The target was a site-specific integrase from Halobacteria, or possibly one domain of it: MPRADVDVPDRPDDAPGVRDVEYWLGVYKTVDDVPDRYRLESFEARFRDEDTWGEYLATRDDLAESTKKNSWYPCGDRFKKYMREEVGRHHALPHPEDVEAYLAHIRDGGYSIKVTERSDNTVYYQHLSPLKTFFNWLVHHVDYPHVYNPILLAGHAGGVTREVWYWQTDYKPDYGDRNDE

The starting antibody Fv, with each chain numbered sequentially, was: VH: QVQLVQSGAEVKKPGSSVKVSCKASGGLFRDDFISWVRQAPGQGLEWMGWIDVEEDTPNYAQKFQGRVIITADESSNTAYMELNSLKSEDTAVYYCAKGIEFEYGGKTHVNPFAFDIWGQGTMVTVSS VL: DIVLTQTPLSLPVSLGDQASISCRSSQSYVEYDDDTQFHWYLQKPGQSPKLLIYKVSNRASGVPDRFSGSGSGTDFTLKISRVEAEDLGVYFCSQLFQFPPLTFGAGTKLELK

In silico complex, binder last:
């Protein structure tokens, strides 16, 4: 069911600001711009049977044990389940459209027995942000083939991912009107 | 206006436990994170942990891991912080806090890390 | 854990002075994430903390425009253009990168000379 009345900024015409998702994109703005050999689905054999999320969390010595147990392992477990069961690909290899469908499902209350929808702050902090940092880690890691972050491309494409991105930045074109003296 | 009202002061013996309540009125509770911050006499602020009320998911600072339990009850709009195995150095004022609300896309949202609303504080004294 | 180092720890002023308080983070994570959760609070004696500035430079509701925040990377600054009596108290910075733990600086006491 579509969410009504969300007003996010248009994509910038020229140079994006640091609060725009477009500022953080790499060379490729859409999957269509990515040569076939660099598209993430090309790497399934490389990742077969690898717990790539687990490898990432092992590097996060800065996270408290309760944070990993209560938030980050469950985040990864949900995404692994989604990718395996609904998409049929390894969790390190989503298309941006897989990310969008996942986060839309999460916002609609997916994988919860408690709620029928989630707020954008929960979607961002418990679901989007951990995955964003995972793919940032992959993009910058010498042993992994990632040349784009599918979370960022999903946010560029629009939808729930873009709405949740702009929620977290406090970015509003008219923000000053609310805080006028 | 959003308000957070905490339970009253407590005097406790070492080795015991304390459970402080934080009742919210006005504003968003279900869509929020409730943080607990303490301040020992004459000292600075120390974040203990929080609960994502919507996900019923607490996270704790490593220092308090194993001693703190943070919960929420949506039916009463109340969050709780329980600290076990109390020591004299746990003597402090304990605050609950919630994030600043802002308007975006015609909806009210919360930044859970910028603590705009604070409870009045609960003094917990741990002495022999 | 990220350590926030505030300087000075005590700042004596006369009313009407400009005041500047620094907070330095032991780490910076801004290169690939624009979610800079860096905030400033004022605590007056016997009161709960009050949010002044959130996300580096945004004033909270009801905070006078004599308060401004700036900074990036590891270095952040709170400025008060003309100190008034109601501004006296202890100022705390706080920071979080992506997800807990959140940390506070040790505080800067703004007090009359």

All structures and outcomes here came from computational prediction, and none was measured in an assay.

Once heavy-chain Lys107 to Phe was in the sequence, predicted affinity was far lower. This CDR-H3 lysine had rested against the target's Val6, near the like-charged Arg3. The mutant could not be placed reliably on the target, so no new contacts were available to explain the drop.

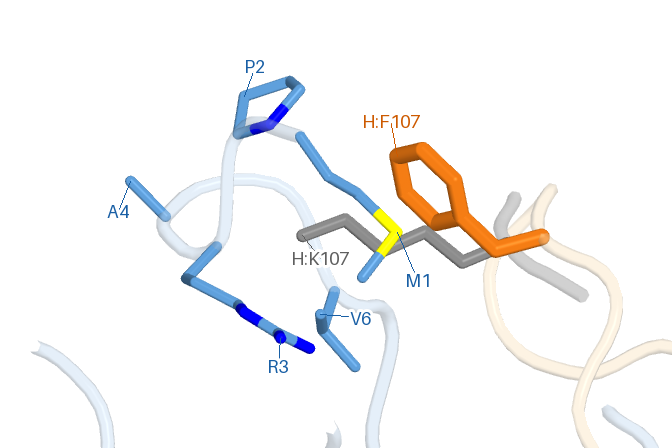
Heavy-chain Lys107 to Phe near the target's Arg3 and Val6, with the old side chain gray, the new one orange and target residues blue. Each close-up shows one of several predicted models, with close polar atoms joined by dashes; the text counts only contacts that most of the models share.

As for heavy-chain His109 to Tyr, the binder ended up binding far worse in the prediction. The CDR-H3 histidine had lain against the target's Asp120 and Trp167 and hydrogen-bonded to the tryptophan. The larger ring may have fitted poorly, but the modelled complex was too uncertain to tell.

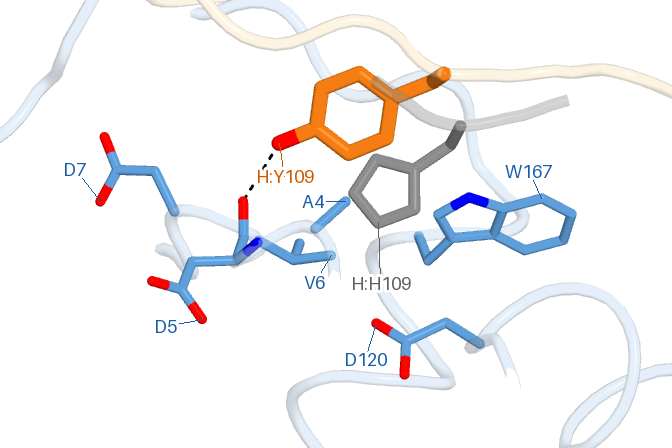
Heavy-chain His109 to Tyr, with the target's Val6, Asp120 and Trp167.

The heavy-chain Asp52 to Thr mutant was expected to bind more tightly than the starting design, and it became the incumbent. In CDR-H2, a hydrogen bond to Gln126 on a target helix gave way to packing against that residue. Some contacts elsewhere disappeared, so the gain was not a matter of added bonds. Removing a charge beside the acidic heavy-chain Glu54, Glu55 and Asp56 may have made the loop easier to bury.

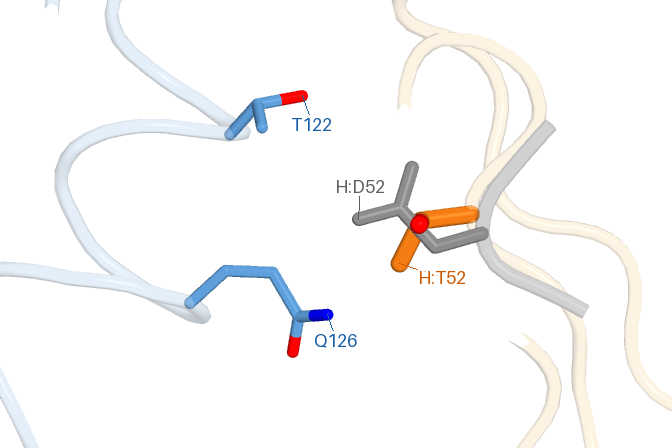
Heavy-chain Asp52 to Thr beside the target's Thr122 and Gln126.

Heavy-chain His109 to Tyr, now on the Thr52 background, made the binder's predicted binding worse. Both rings leaned on the target's Trp167. Heavy-chain Lys107 gained a salt bridge to the target's Asp120, while light-chain Asp33 left the target's Trp24. These changes offered no clear cause, but both backgrounds favored the smaller histidine.

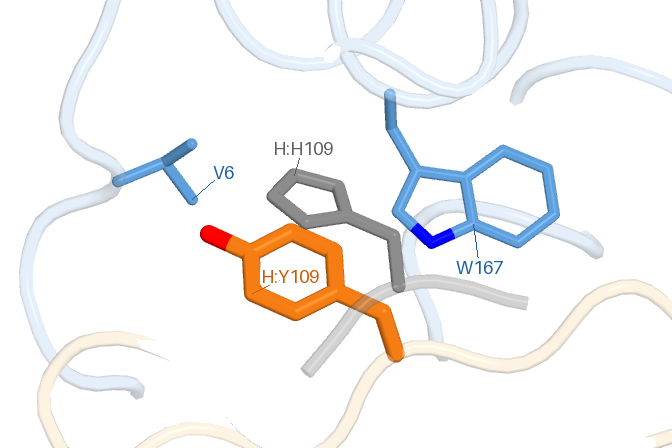
Heavy-chain His109 to Tyr near the target's Val6 and Trp167.

In the light-chain Asp33 to Gly mutant, the computed bond with the target was stronger than in the incumbent, which it replaced. The CDR-L1 aspartate had touched the target's Trp24 and formed a salt bridge with Lys132, whereas glycine only grazed them. However, light-chain Asp34 took over the salt bridge and hydrogen-bonded to the target's Tyr124, and the backbone of light-chain Tyr32 bonded to Lys132. Glycine's flexibility probably let its neighbors settle against the helices, outweighing some lost packing.

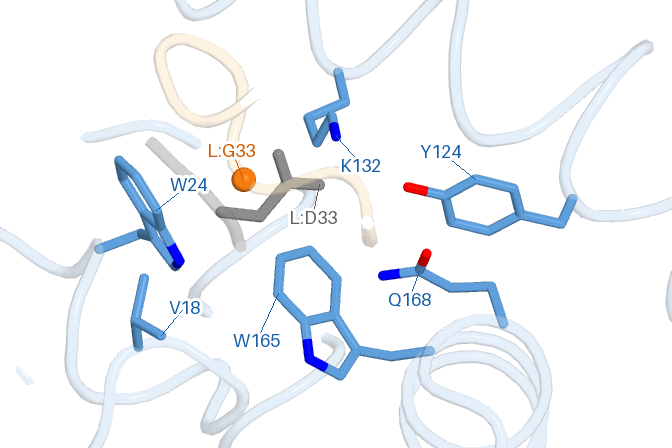
Light-chain Asp33 to Gly among the target's Trp24, Tyr124, Lys132, Trp165 and Gln168.

With heavy-chain Arg30 to Glu and light-chain Tyr54 to Arg in the sequence, predicted affinity was lower. Heavy-chain position 30, in CDR-H1, had no lasting contact in either form, and the light-chain framework tyrosine's faint contact with the target's Asp170 vanished. Heavy-chain Thr52 also left the target's Gln126, and light-chain Lys55 lost its bond to the backbone of the target's Thr169. The effect seemed indirect and could not be assigned to either substitution.

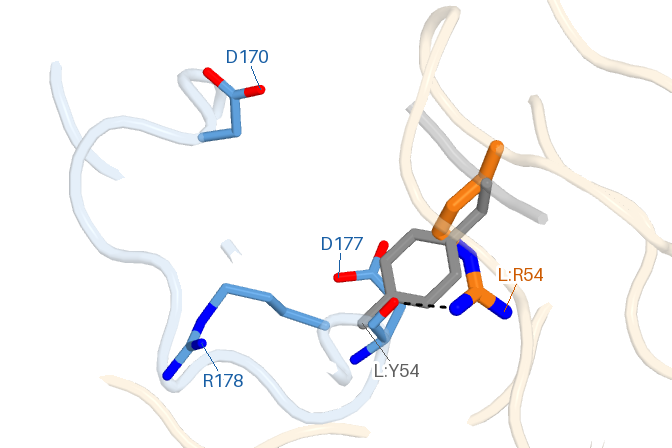
Light-chain Tyr54 to Arg, with the target's Asp170, Asp177 and Arg178.

As for heavy-chain Val53 to Ile with Glu55 to Asp, modelled binding ended up far worse. In CDR-H2, Val53 had made a backbone hydrogen bond to the target's Lys114, which isoleucine did not keep. Glu55 had nestled against the target's Arg118 and Thr122, pairing with the arginine's charge and hydrogen-bonding to His127. Aspartate retained only the salt bridge. Being a carbon shorter, it plausibly lacked the reach for the rest, although the isoleucine may have shared the cost.

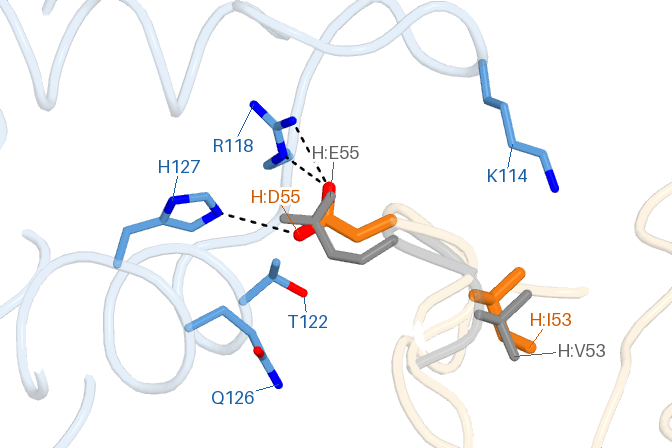
Heavy-chain Glu55 to Asp and Val53 to Ile, with the target's Lys114, Arg118, Thr122 and His127.

The mutant combining heavy-chain Phe33 to Pro and light-chain Tyr54 to His was predicted to bind less tightly than the incumbent. The CDR-H1 phenylalanine had brushed the target's Asn121, Thr122, Tyr125 and Gln126, while proline reached only Asn121. The histidine did not engage the target. Heavy-chain Thr52, Asn59 and Gln65 each lost contact with a target helix. Proline's rigid backbone might have disturbed the adjoining CDR-H2, but neither substitution was tested alone.

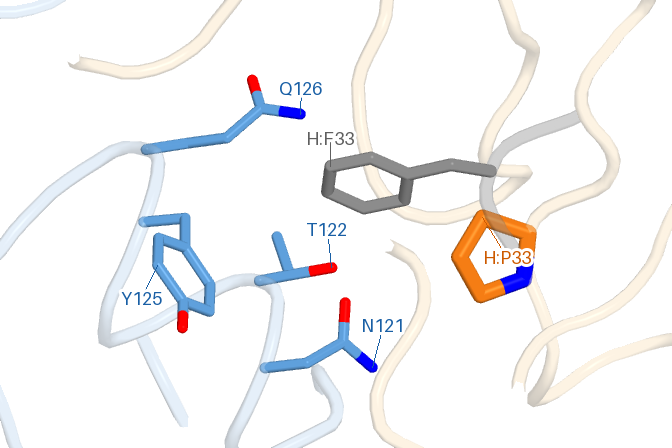
Heavy-chain Phe33 to Pro, with the target's Asn121, Thr122, Tyr125 and Gln126.

Heavy-chain Asp31 to Ser and Glu103 to Lys together improved predicted binding, and both were carried forward. In CDR-H1, serine kept the backbone hydrogen bond to the target's Asn121. In CDR-H3, the glutamate had made no persistent contact, and lysine only skimmed the target's Asp177 and Asn179. Heavy-chain Arg30 gained a bond to the backbone of the target's Glu117, though other polar contacts were lost. Both substitutions made the binder less negative, which may have suited the acidic target residues nearby.

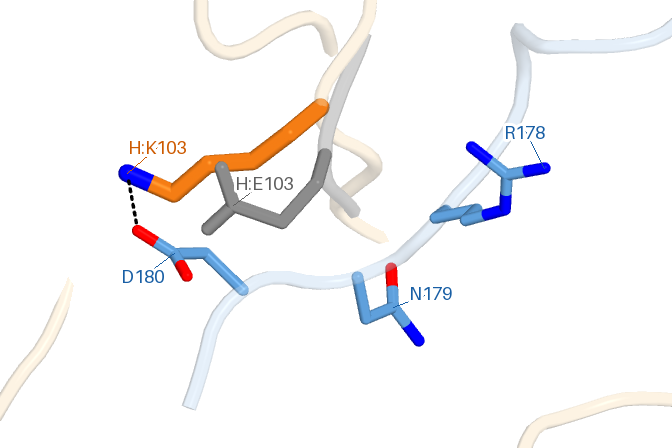
Heavy-chain Glu103 to Lys near the target's Arg178, Asn179 and Asp180.

In the heavy-chain Lys107 to Tyr mutant, the modelled association was weaker than in the incumbent. Lysine had no stable partner on this background, whereas tyrosine lay against the target's Ala4 and Val6. The added packing therefore did not explain the result. As with phenylalanine, giving up a flexible positive side chain near the target's Asp5 and Asp7 may have been the cost.

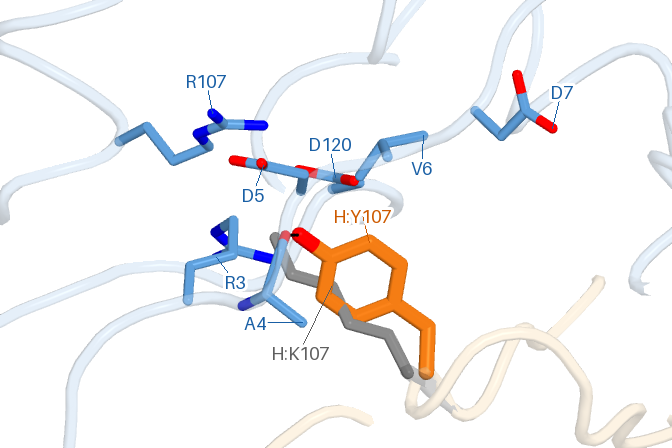
Heavy-chain Lys107 to Tyr, with the target's Arg3, Ala4, Asp5, Val6 and Asp7.

Once heavy-chain Pro112 to Asn was in place, computed affinity was lower. The CDR-H3 proline had sat against the target's Tyr125, while asparagine hydrogen-bonded to Asn121 instead. Light-chain Phe99 picked up contact with Tyr125, and heavy-chain Thr52 lost the target's Gln126. The new bond apparently did not compensate for proline's nonpolar ring or its restraint on the loop.

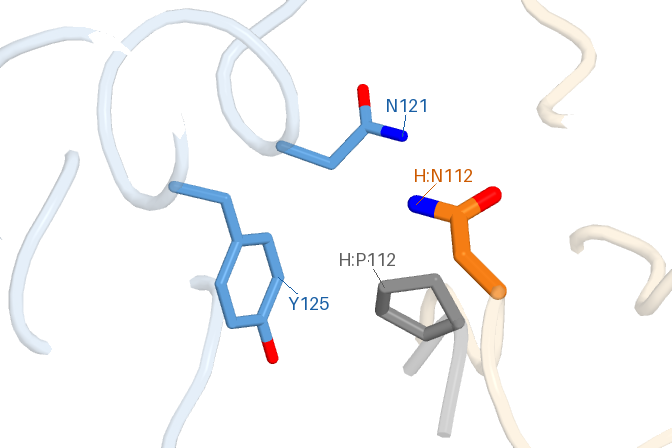
Heavy-chain Pro112 to Asn, with the target's Asn121 and Tyr125.

As for heavy-chain Phe33 to Asn with light-chain Phe99 to His, predicted binding ended up better, and this mutant became the incumbent. Asparagine gave up the phenylalanine's glancing contacts. In CDR-L3, Phe99 had leaned on the target's Trp72, whereas histidine settled against Asp62 and Leu63 in a target loop and hydrogen-bonded to Arg60 and Asp62. Heavy-chain Thr52 now hydrogen-bonded to the target's Gln126, and heavy-chain Glu74 formed a salt bridge with its Lys114. A ring able to donate and accept hydrogen bonds seemed suited to that charged loop, though its contribution was not isolated.

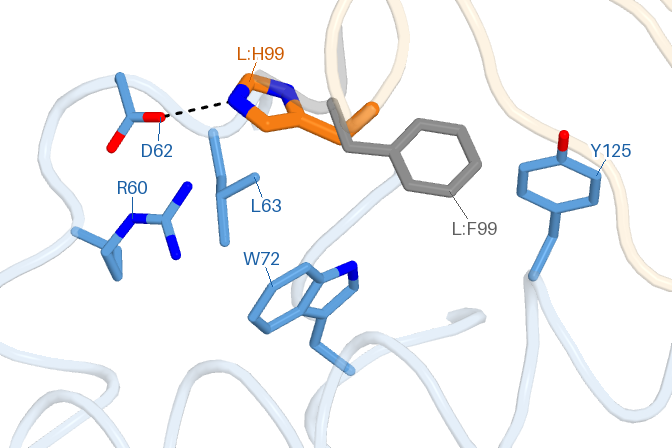
Light-chain Phe99 to His, with the target's Arg60, Asp62, Leu63 and Trp72.

The heavy-chain Lys107 to Arg mutant was expected to bind about as well as the incumbent and was not kept. Both side chains lay along the target's Asp5, and arginine also came near the like-charged Arg3. Set beside the aromatic substitutions, this suggested a preference for a long, positive side chain.

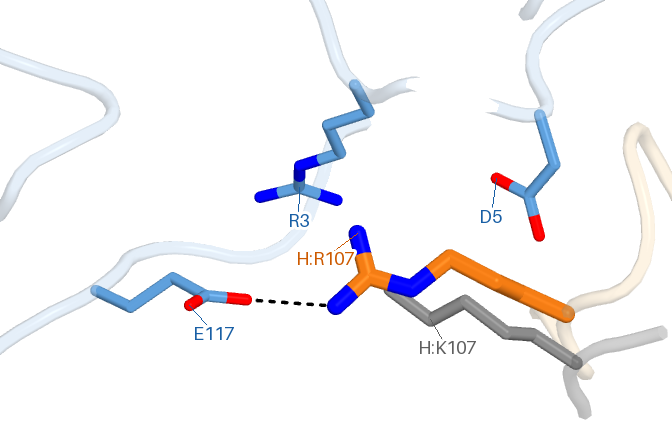
Heavy-chain Lys107 to Arg, with the target's Arg3, Asp5 and Glu117.

Heavy-chain Tyr104 to Ile and light-chain Asp35 to Asn made little difference to predicted binding, and the incumbent stayed. The CDR-H3 tyrosine had touched the target's Asp5, Val6 and Tyr171 and bonded to the backbone of Asp7. The CDR-L1 aspartate had met the target's Gln168 through packing and a backbone hydrogen bond. Neither replacement held on, while light-chain Gln98 gained a bond to the target's Arg60. The contacts did not explain why such losses were tolerated.

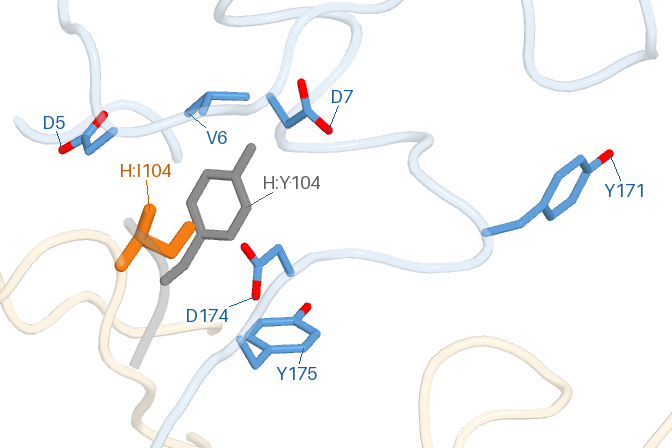
Heavy-chain Tyr104 to Ile, with the target's Asp5, Val6, Asp7 and Tyr171.

In the mutant carrying heavy-chain Glu54 to Trp and light-chain Gln37 to Glu, the predicted bond was far weaker than in the incumbent. Glu54 had fitted against the target's Arg118, Ser119 and Thr122, hydrogen-bonding to the serine and threonine. Tryptophan merely rested on Glu117. The binder shifted position, and heavy-chain Ser31 and Val53 lost their backbone bonds. Light-chain position 37 kept its bond to the target's Tyr125, so the bulky tryptophan was the likelier, though unproven, cause.

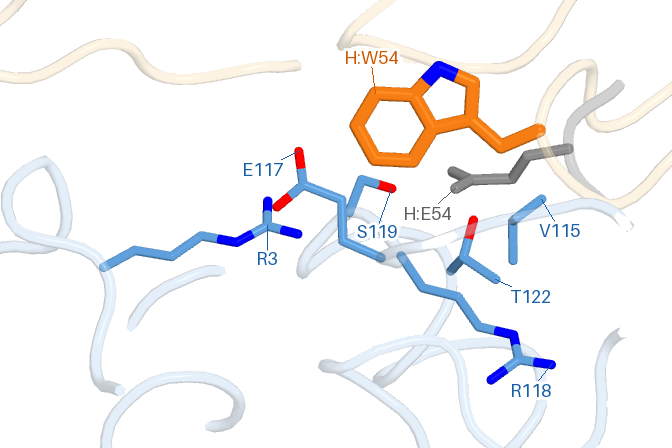
Heavy-chain Glu54 to Trp, with the target's Glu117, Arg118, Ser119 and Thr122.

With heavy-chain Arg30 to Leu and Phe113 to Leu in the sequence, predicted affinity was essentially unchanged, and neither was retained. Leu30 touched the target's Val115 more lightly than arginine had. In CDR-H3, Leu113 preserved the packing against the target's Tyr125, suggesting that nonpolar bulk could serve there without an aromatic ring.

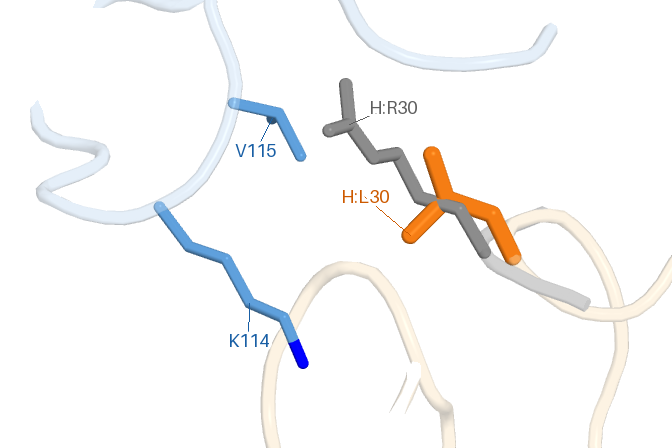
Heavy-chain Arg30 to Leu beside the target's Lys114 and Val115.

As for heavy-chain Ser31 to Arg with light-chain Tyr32 to Glu, modelled binding ended up about as before, leaving the incumbent in place. Arginine exchanged the backbone bond to the target's Asn121 for a salt bridge with Glu117 and contact with Ser119. Glutamate kept the backbone bond to the target's Lys132 and touched Trp24, but no longer hydrogen-bonded to Asn136. The gains and losses may have cancelled.

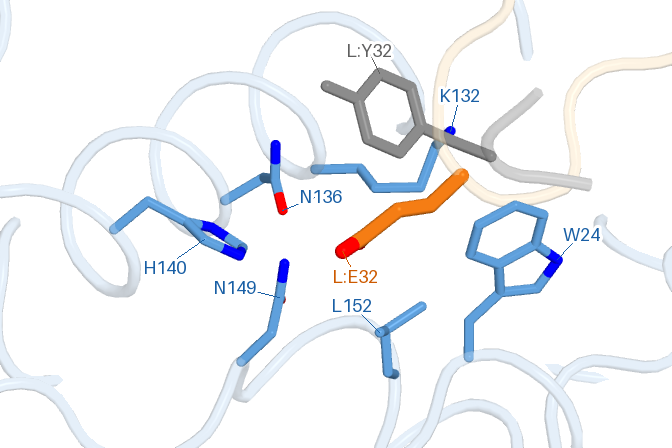
Light-chain Tyr32 to Glu, with the target's Trp24, Lys132 and Asn136.

The best design, predicted to bind far better than the start and with a confidently modelled interface, carried heavy-chain Ser31, Asn33, Thr52 and Lys103 and light-chain Gly33 and His99: VH: QVQLVQSGAEVKKPGSSVKVSCKASGGLFRSDNISWVRQAPGQGLEWMGWITVEEDTPNYAQKFQGRVIITADESSNTAYMELNSLKSEDTAVYYCAKGIEFKYGGKTHVNPFAFDIWGQGTMVTVSS VL: DIVLTQTPLSLPVSLGDQASISCRSSQSYVEYGDDTQFHWYLQKPGQSPKLLIYKVSNRASGVPDRFSGSGSGTDFTLKISRVEAEDLGVYFCSQLFQHPPLTFGAGTKLELK

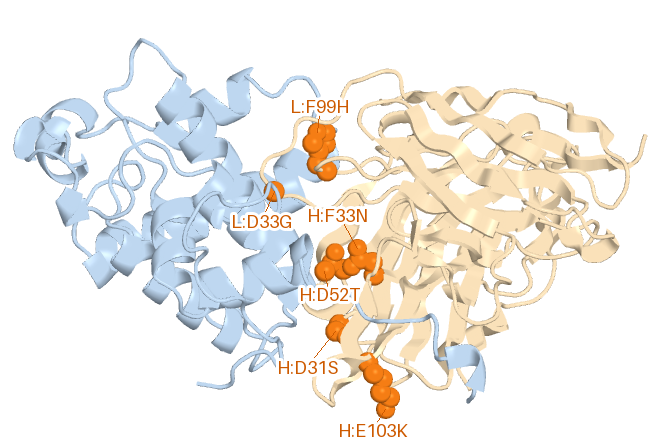
The final complex, with the target pale blue, the binder pale orange and side chains that differ from the start as orange spheres.

The predictions favored an interface anchored by CDR-H2, with heavy-chain Glu54 and Glu55 reaching the target's Arg118, Ser119, Thr122 and His127, and a small, neutral Thr52 facing Gln126. In CDR-H3 they favored histidine at 109 against the target's Trp167, proline at 112, a nonpolar residue at 113 against Tyr125, and lysine or arginine at 107. On the light chain, they favored Gly33 with Asp34 meeting the target's Lys132 and Tyr124. Paired substitutions also supported a polar light-chain His99 at the target's Arg60 and Asp62, and less negative charge at heavy-chain 31 and 103.

The predictions disfavored aromatic residues at heavy-chain 107, tyrosine at 109 and asparagine at 112. On evidence from pairs only, they also argued against heavy-chain Trp54, Asp55, Ile53 or Pro33, and against replacing light-chain Tyr54.